Fitting a helical minibinder to an NlpC/P60 family peptidase

The chemical problem at this site was how to cover aromatic and aliphatic side chains that lie among charged ones. Burying nonpolar surface is generally favorable, but stripping water from a nearby charge is costly unless it finds a new partner. The target was a putative phage cell wall peptidase of the NlpC/P60 family, from Alphaproteobacteria.

Target sequence: MSDDAFRLAIAPRPCFARQGEESPPAGAVSRARIVAEARAWLGTPYLHQASAKGAGTDCLGLIRGVWRALYGAEPEIVPPYTPDWNERAWLAGPRREPLLEAARRHMAERAPAAAAPGDALVFRVVCDGPAKHCGILSAPDRFIHAYAGRAVIESRLTRWWRERIAGAFAFPGTEEEE

Starting binder, 77 residues: NEEEEERLVEFMLEHIRKLLKDIVEHLGGDPFDFIVSQVKEYIKQVKNTSKNPEVWKQLEEFEEFVRQMEKEVAEAQ

This is the structural model for those sequences.
Amino acid sequence: MSDDAFRLAIAPRPCFARQGEESPPAGAVSRARIVAEARAWLGTPYLHQASAKGAGTDCLGLIRGVWRALYGAEPEIVPPYTPDWNERAWLAGPRREPLLEAARRHMAERAPAAAAPGDALVFRVVCDGPAKHCGILSAPDRFIHAYAGRAVIESRLTRWWRERIAGAFAFPGTEEEE
Amino acid sequence: NEEEEERLVEFMLEHIRKLLKDIVEHLGGDPFDFIVSQVKEYIKQVKNTSKNPEVWKQLEEFEEFVRQMEKEVAEAQ
């Protein structure tokens, strides 16, 4: 039994298994709290597939860490993924979007233009590849993310980034900001 | 096979070249740093998985191109 089995084998109920009746009520999660949690990750070193505040994370690990702070558990088991753009498999086979599909299973999708602070953003950087990068909108023109060679940082949401948003997603129970 | 691998790597490097040139023409910044980071990870992965000398030659030539782009961005700042 691999070390990964400990993390996986004794979690009998993923959060999403409580459909409908287990969703937090509207307004139970403030956007300011989501942003504050994301900011607490600033400076966390980059480490592929990690999700440990202050110790190591990748872009998805940041989303997972914020999720754990909000709800106490993660929405589903995260399968292994490669650090590259996975374009070889994507070009040769079905054009699947595992990150977007997971976000759609667990979060409320919003039009990119309607994204508000506290929303997760998913980016497609390579037009012939899957959307593999993500972060959290922290202000109308800024977002928090992590990538190799840097730590968790807050970047300007410039036109270049805005044009590459493949989806925007609200965390469950997020308050509605006008 | 080796010929298909050579074409796939060439295809990816050409896409990246276009992204980097577009960013440099619009004055670099955070997107440039992000793309360079992703390129270096891609090269590392291909080097770890490929024995093909022609692929390695393509990657080495592309590393020189990336260094030149980094120099141009540094000089513009």

At the start, the binder's first helix ran past target W85, E87, R88, L91 and D128. Its second helix met target V125, H133, Y147, A148, W160 and W161, among others. All structures here were computed rather than measured, so every effect on binding should be read as a prediction. Each step was made on the best design so far, called the template, and compared with it.

1. The first edit was F to H at position 11, in helix 1, where the phenylalanine had rested against target L91. Affinity is expected to stay about the same, so the starting design remained the template. The histidine formed a hydrogen bond to target D128 instead, and this polar contact may have made up for the nonpolar one it replaced.

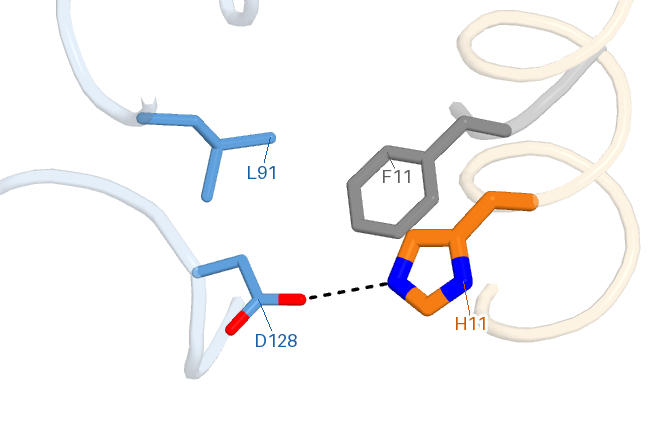
F to H at position 11, with the old side chain in gray, the new one in orange, and target L91 and D128 in blue. Throughout, dashed lines are the polar contacts of just the one model drawn; the text goes by what most predictions agree on, which may be fewer bonds.

2. Three edits came together: K to P at position 21 and H to N at position 26, in helix 1, and N to K at position 48, in helix 2. None of the old residues had a steady target contact. The set is expected to enhance affinity greatly, and it became the template. The new residues made no steady contacts either, but the binder shifted. Binder L8 gained target D84 and E87, and binder F11 gained E87, while binder H15 lost its hydrogen bond to D128, I16 left W85, and I23 left W160. Proline can bend a helix and may have reseated this one, though no single edit can be credited.

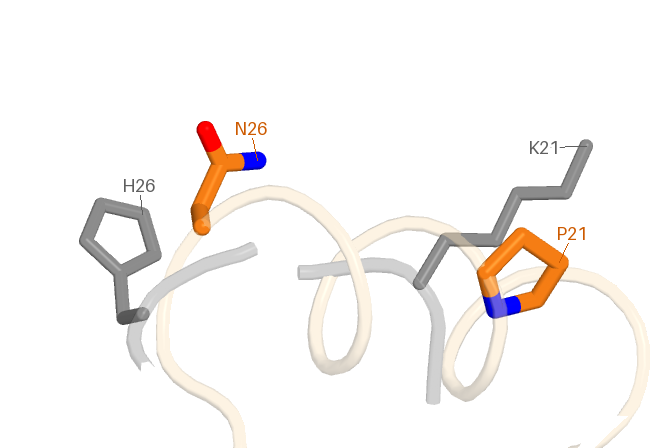
K to P at position 21 and H to N at position 26, with no target residue near enough to draw.

3. Next came Q to K at position 45, in helix 2, where the glutamine had lain against target H48 and P83. This is expected to hurt binding badly, and it was dropped. The lysine kept only P83, and the binder moved, with its L8 and M12 leaving target D84 and its F11 leaving W90, although other contacts formed. A positive charge may have suited this spot less well than a neutral amide.

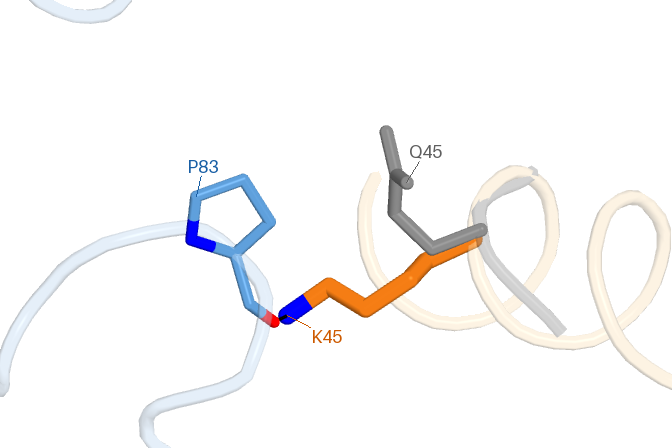
Q to K at position 45 beside target P83, with the old binder laid onto the new pose.

4. This step changed F to R at position 34, in helix 2. The ring had nestled among target H133, H145, Y147 and W161, and the residue's backbone had hydrogen-bonded to Y147. The edit is expected to reduce affinity sharply, so the template stood. The variant could not be placed reliably on the target. Presumably a flexible, charged side chain was a poor substitute for a nonpolar ring in this aromatic pocket.

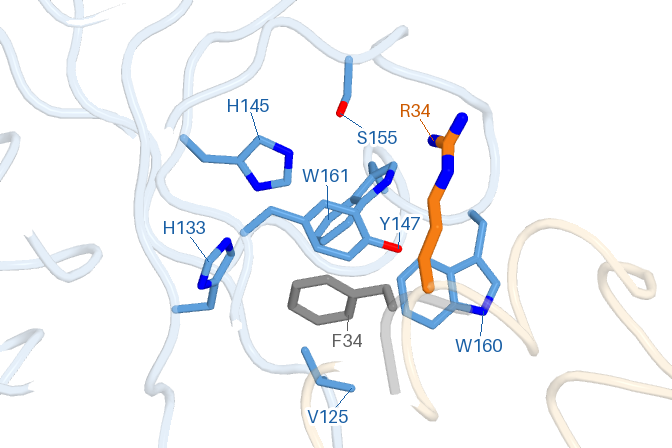
F to R at position 34, laid onto the earlier pose, among target residues including H133, H145, Y147 and W161.

5. Farther along helix 2, E to V at position 41 replaced a glutamate that had touched target Y46 and A148. It is expected to hurt a great deal and was not kept. The valine reached only A148. Binder F11 and Q38 gained contacts, but binder M12 lost target D84 and binder Y42 lost P83. Valine's shorter reach, lack of charge and weaker helix preference could each have contributed.

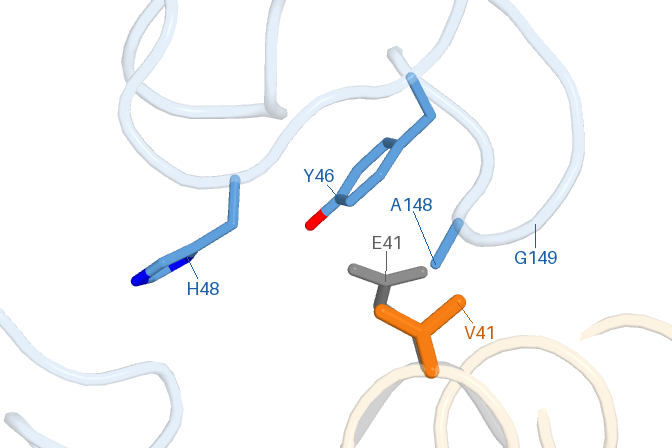
E to V at position 41, with target Y46, H48, A148 and G149.

6. In helix 1, R to Y at position 7 altered a residue with no consistent target partner. The change is expected to reduce affinity greatly, and the arginine stayed. The tyrosine found no partner either, yet the binder settled differently. Binder S37 gained a hydrogen bond to the backbone of target A148, while binder F34 lost its bond to Y147 and binder H15 left V126. The contacts did not explain why the penalty was so large.

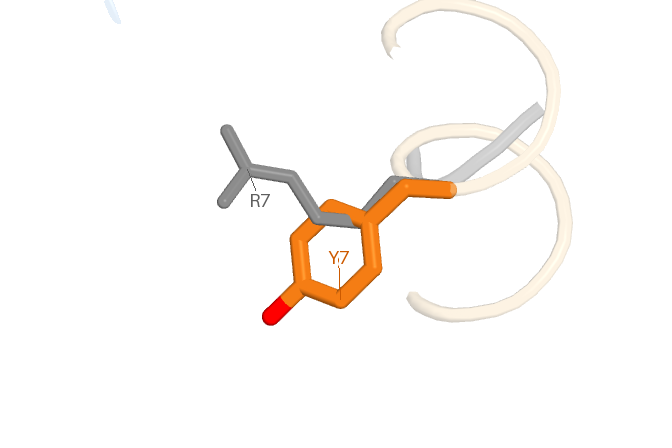
R to Y at position 7, with the old binder laid onto the new pose and no target residue close enough to show.

7. The next edit was L to A at position 27, in the loop after helix 1, where the leucine had leaned on target W160. This is expected to hurt, and the template was unchanged. The alanine still touched W160, but the binder repositioned, its L8 trading target D84 and R88 for L91 and its F11 losing E87. A methyl group probably covered the broad tryptophan ring less well than leucine had.

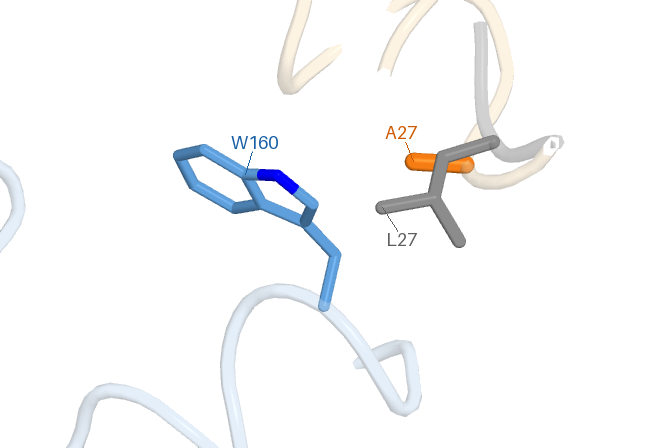
L to A at position 27 beside target W160, with the old binder laid onto the new pose.

8. This step combined L to M at position 8, L to T at position 27 and Q to F at position 38. In helix 1, L8 had contacted target D84, E87 and R88. Loop residue L27 had met target W160, and Q38 in helix 2 had grazed target H133 and A148. Together the edits are expected to reduce affinity severely, and all were discarded. In the altered pose, the methionine touched target L91, the threonine had no lasting contact, and the phenylalanine only brushed V126. Thinner packing was a plausible cause, but the blame could not be divided.

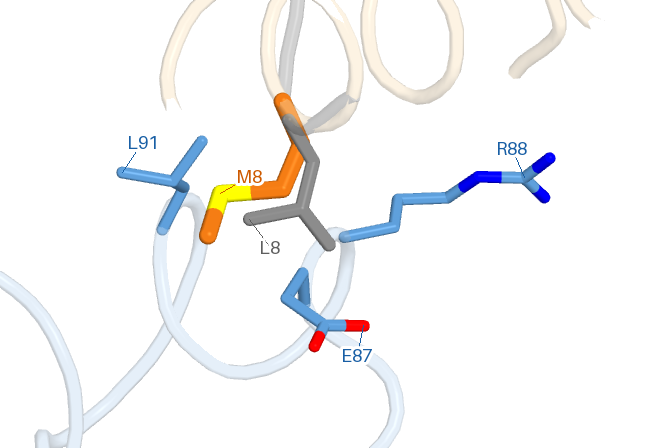
L to M at position 8 with target E87, R88 and L91, the old binder laid onto the new pose.

9. In helix 2, I to L at position 35 exchanged isomers at a residue that had sat against target V125. The swap is expected to hurt badly, so isoleucine was retained. The leucine had no stable target contact. Binder F34 picked up V125, and binder M12 lost target D84. Since size and hydrophobicity hardly changed, the position of the side chain's branch probably mattered.

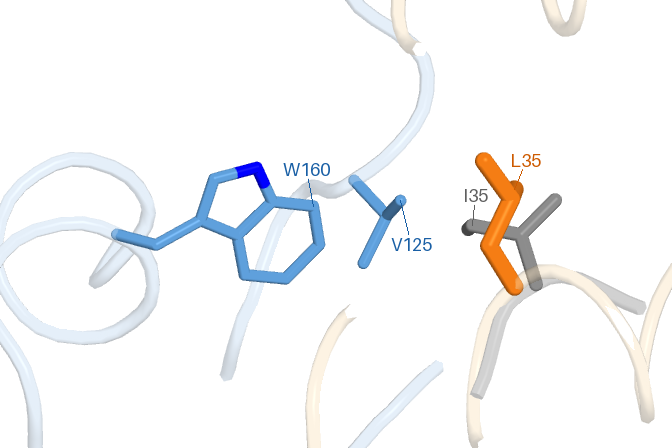
I to L at position 35, with target V125 and W160.

10. With E to M at position 41, the glutamate against target Y46 and A148 gave way to a long, uncharged side chain. This is expected to reduce affinity by a wide margin, and it was set aside. The methionine only skimmed Y46, A148 and G149, while binder Y42 lost target P83 and binder Q45 lost H48. Taken with the valine result, this suggested that length alone was insufficient and that the carboxylate mattered.

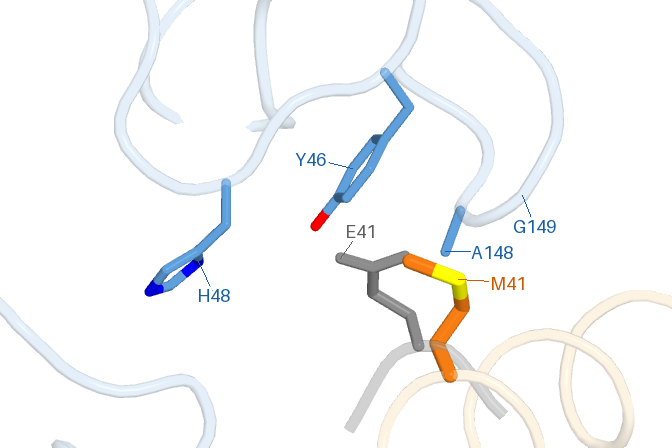
E to M at position 41, with target Y46, H48, A148 and G149.

11. The edit F to Q at position 34 put a neutral amide in place of the ring held by target H133, H145, Y147 and W161. It is expected to hurt severely, and the template kept its phenylalanine. No dependable bound arrangement emerged. Because arginine had fared similarly, loss of the large nonpolar ring was a likelier explanation than charge alone.

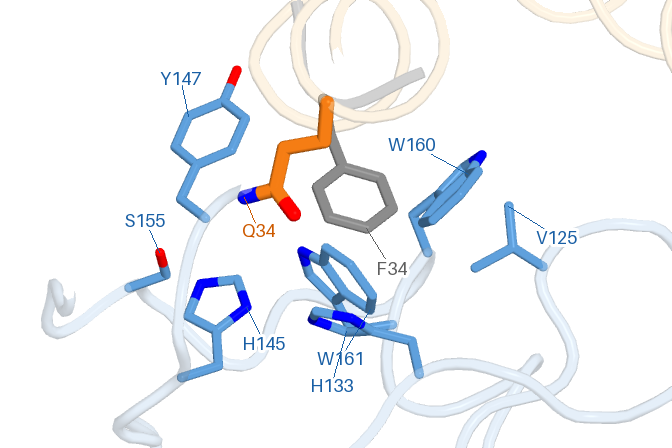
F to Q at position 34, among target residues including V125, H133, Y147 and W161.

12. One residue earlier in helix 2, D to N at position 33 removed the charge from a side chain that had lightly touched target Y147. No appreciable change in affinity is expected, and the aspartate stayed. The asparagine made the same glancing contact, which suggested that the charge contributed little in this template.

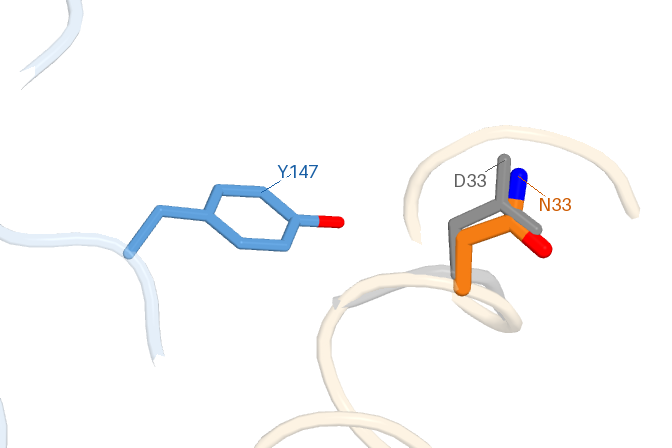
D to N at position 33 beside target Y147.

13. Then E to R at position 41 reversed the charge of the residue lying against target Y46 and A148. The reversal is expected to reduce affinity drastically and was not adopted. The modeled complex was too uncertain to assign contacts. Valine, methionine and arginine had all fallen far short, pointing to a preference for glutamate's shape and charge, although no salt bridge was seen that would account for it.

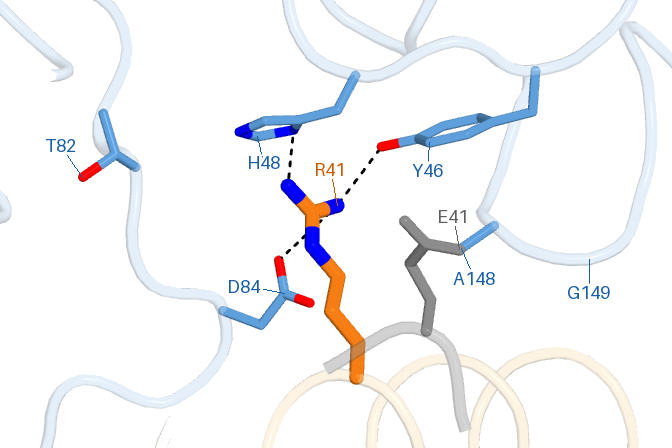
E to R at position 41, with target residues including Y46, H48, D84 and A148.

14. Back in helix 1, F to N at position 11 replaced a ring that by then lay against target E87, W90 and L91. This is expected to hurt greatly, so phenylalanine remained. The variant had no trustworthy placement on the target. Histidine had been tolerated here, though on the starting design, so a flat ring of sufficient size may have been what asparagine lacked.

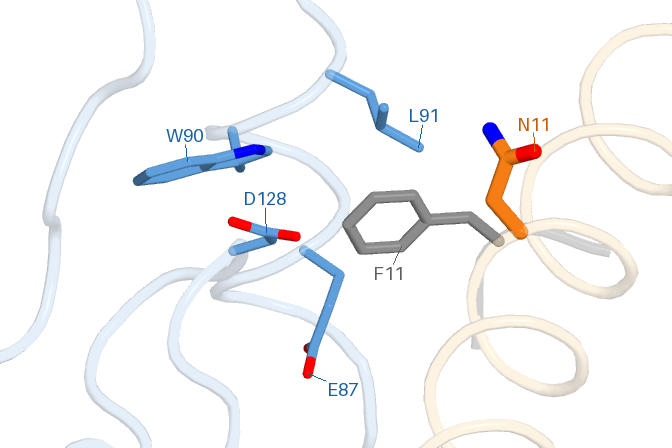
F to N at position 11, laid onto the earlier pose, with target E87, W90, L91 and D128.

15. A turn along the same helix, H to M at position 15 changed a residue that had contacted target V126 and D128. The edit is expected to enhance affinity, and it was carried into the template. The methionine touched only V126. A flexible nonpolar side chain probably fitted that valine better than the polar histidine, whose hydrogen bond to D128 had already gone in step 2.

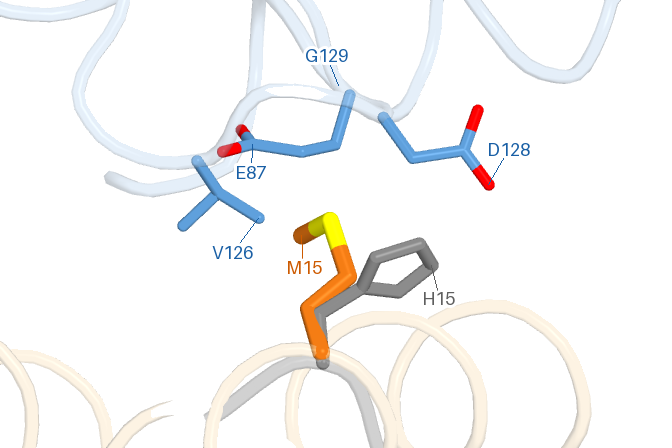
H to M at position 15, with target E87, V126, D128 and G129.

16. In helix 2, T to I at position 49 replaced a threonine with no persistent target contact. This is expected to help, and it joined the template. The isoleucine just reached target D84 and R88, and the pose changed. Binder E5 gained a salt bridge to target R88, binder L8 traded D84 for L91, and binder F11 gained P130. Binder M12 lost target E87, and binder F34 lost its backbone hydrogen bond to Y147. The benefit may have come from this reseating more than from isoleucine's own faint contacts.

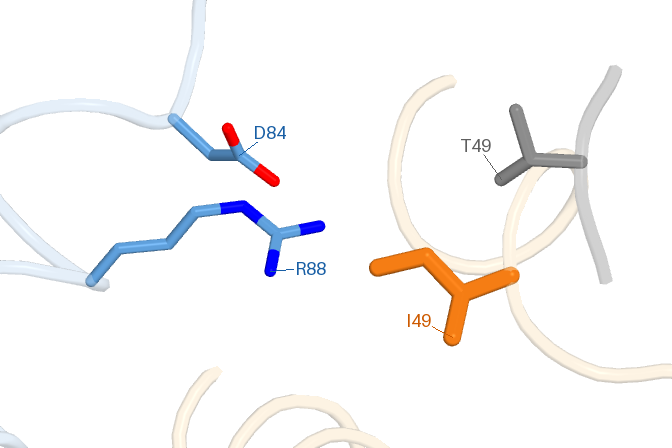
T to I at position 49 with target D84 and R88, the old binder laid onto the new pose.

17. The edit R to Q at position 7 neutralized a helix 1 residue that by then grazed target L91. It is expected to leave affinity essentially unchanged, and the template stood. The glutamine grazed L91 too, while the salt bridge from binder E5 to target R88 disappeared, suggesting that this bridge was dispensable. Position 7 apparently did not need its charge here, although tyrosine had fared poorly on an earlier template.

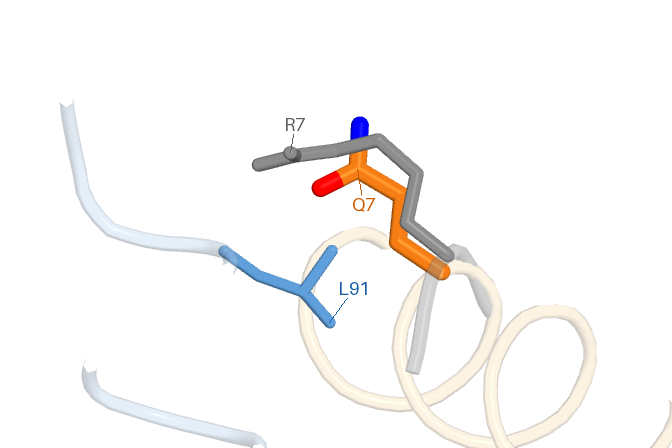
R to Q at position 7 beside target L91.

The best design was the template from step 16, carrying P21, N26 and K48 from step 2, along with M15 and I49. Together these edits are expected to enhance affinity greatly over the start, and the interface was predicted with confidence.

Final binder: NEEEEERLVEFMLEMIRKLLPDIVENLGGDPFDFIVSQVKEYIKQVKKISKNPEVWKQLEEFEEFVRQMEKEVAEAQ

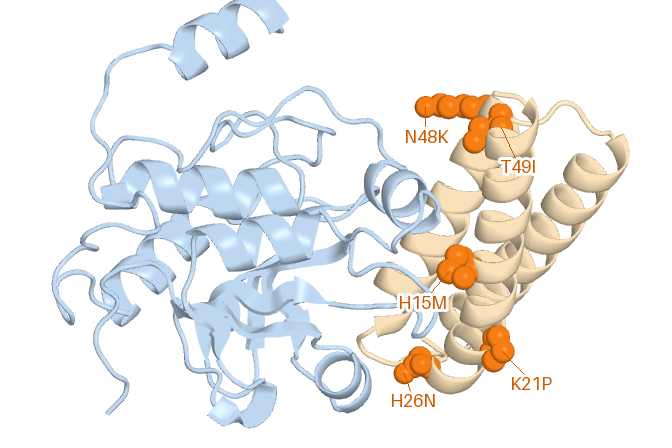
The whole final complex, with the target in pale blue, the binder in pale orange and the side chains that differ from the start as orange spheres.

For this target, the predictions favored two aromatic anchors on the binder. F34 sat among target V125, H133, Y147, W160 and W161, while F11 covered target E87, W90, L91 and P130. Histidine was a workable alternative at position 11 in the starting design. Around the anchors, the preferred binder residues were methionine at 15, leucine at 27, isoleucine at 35 and 49, glutamate at 41 and glutamine at 45. The trio from step 2 was favored as a set, despite making no steady contact.

Binder L8, L19 and P31 added nonpolar packing, and binder S37 and Y42 hydrogen-bonded to the target's A148 backbone and E87. Binder E5, K18, D22, D30 and D33 formed salt bridges with target R88, D128, R164, R156 and R150, respectively, though none was shown to be essential.

The predictions argued against replacing the anchor rings with amides, putting a positive charge at binder positions 34, 41 or 45, shrinking position 27, or placing tyrosine at 7. They also gave no general reward for hydrophobicity: nonpolar replacements at 41, and even leucine for isoleucine at 35, are expected to reduce affinity sharply.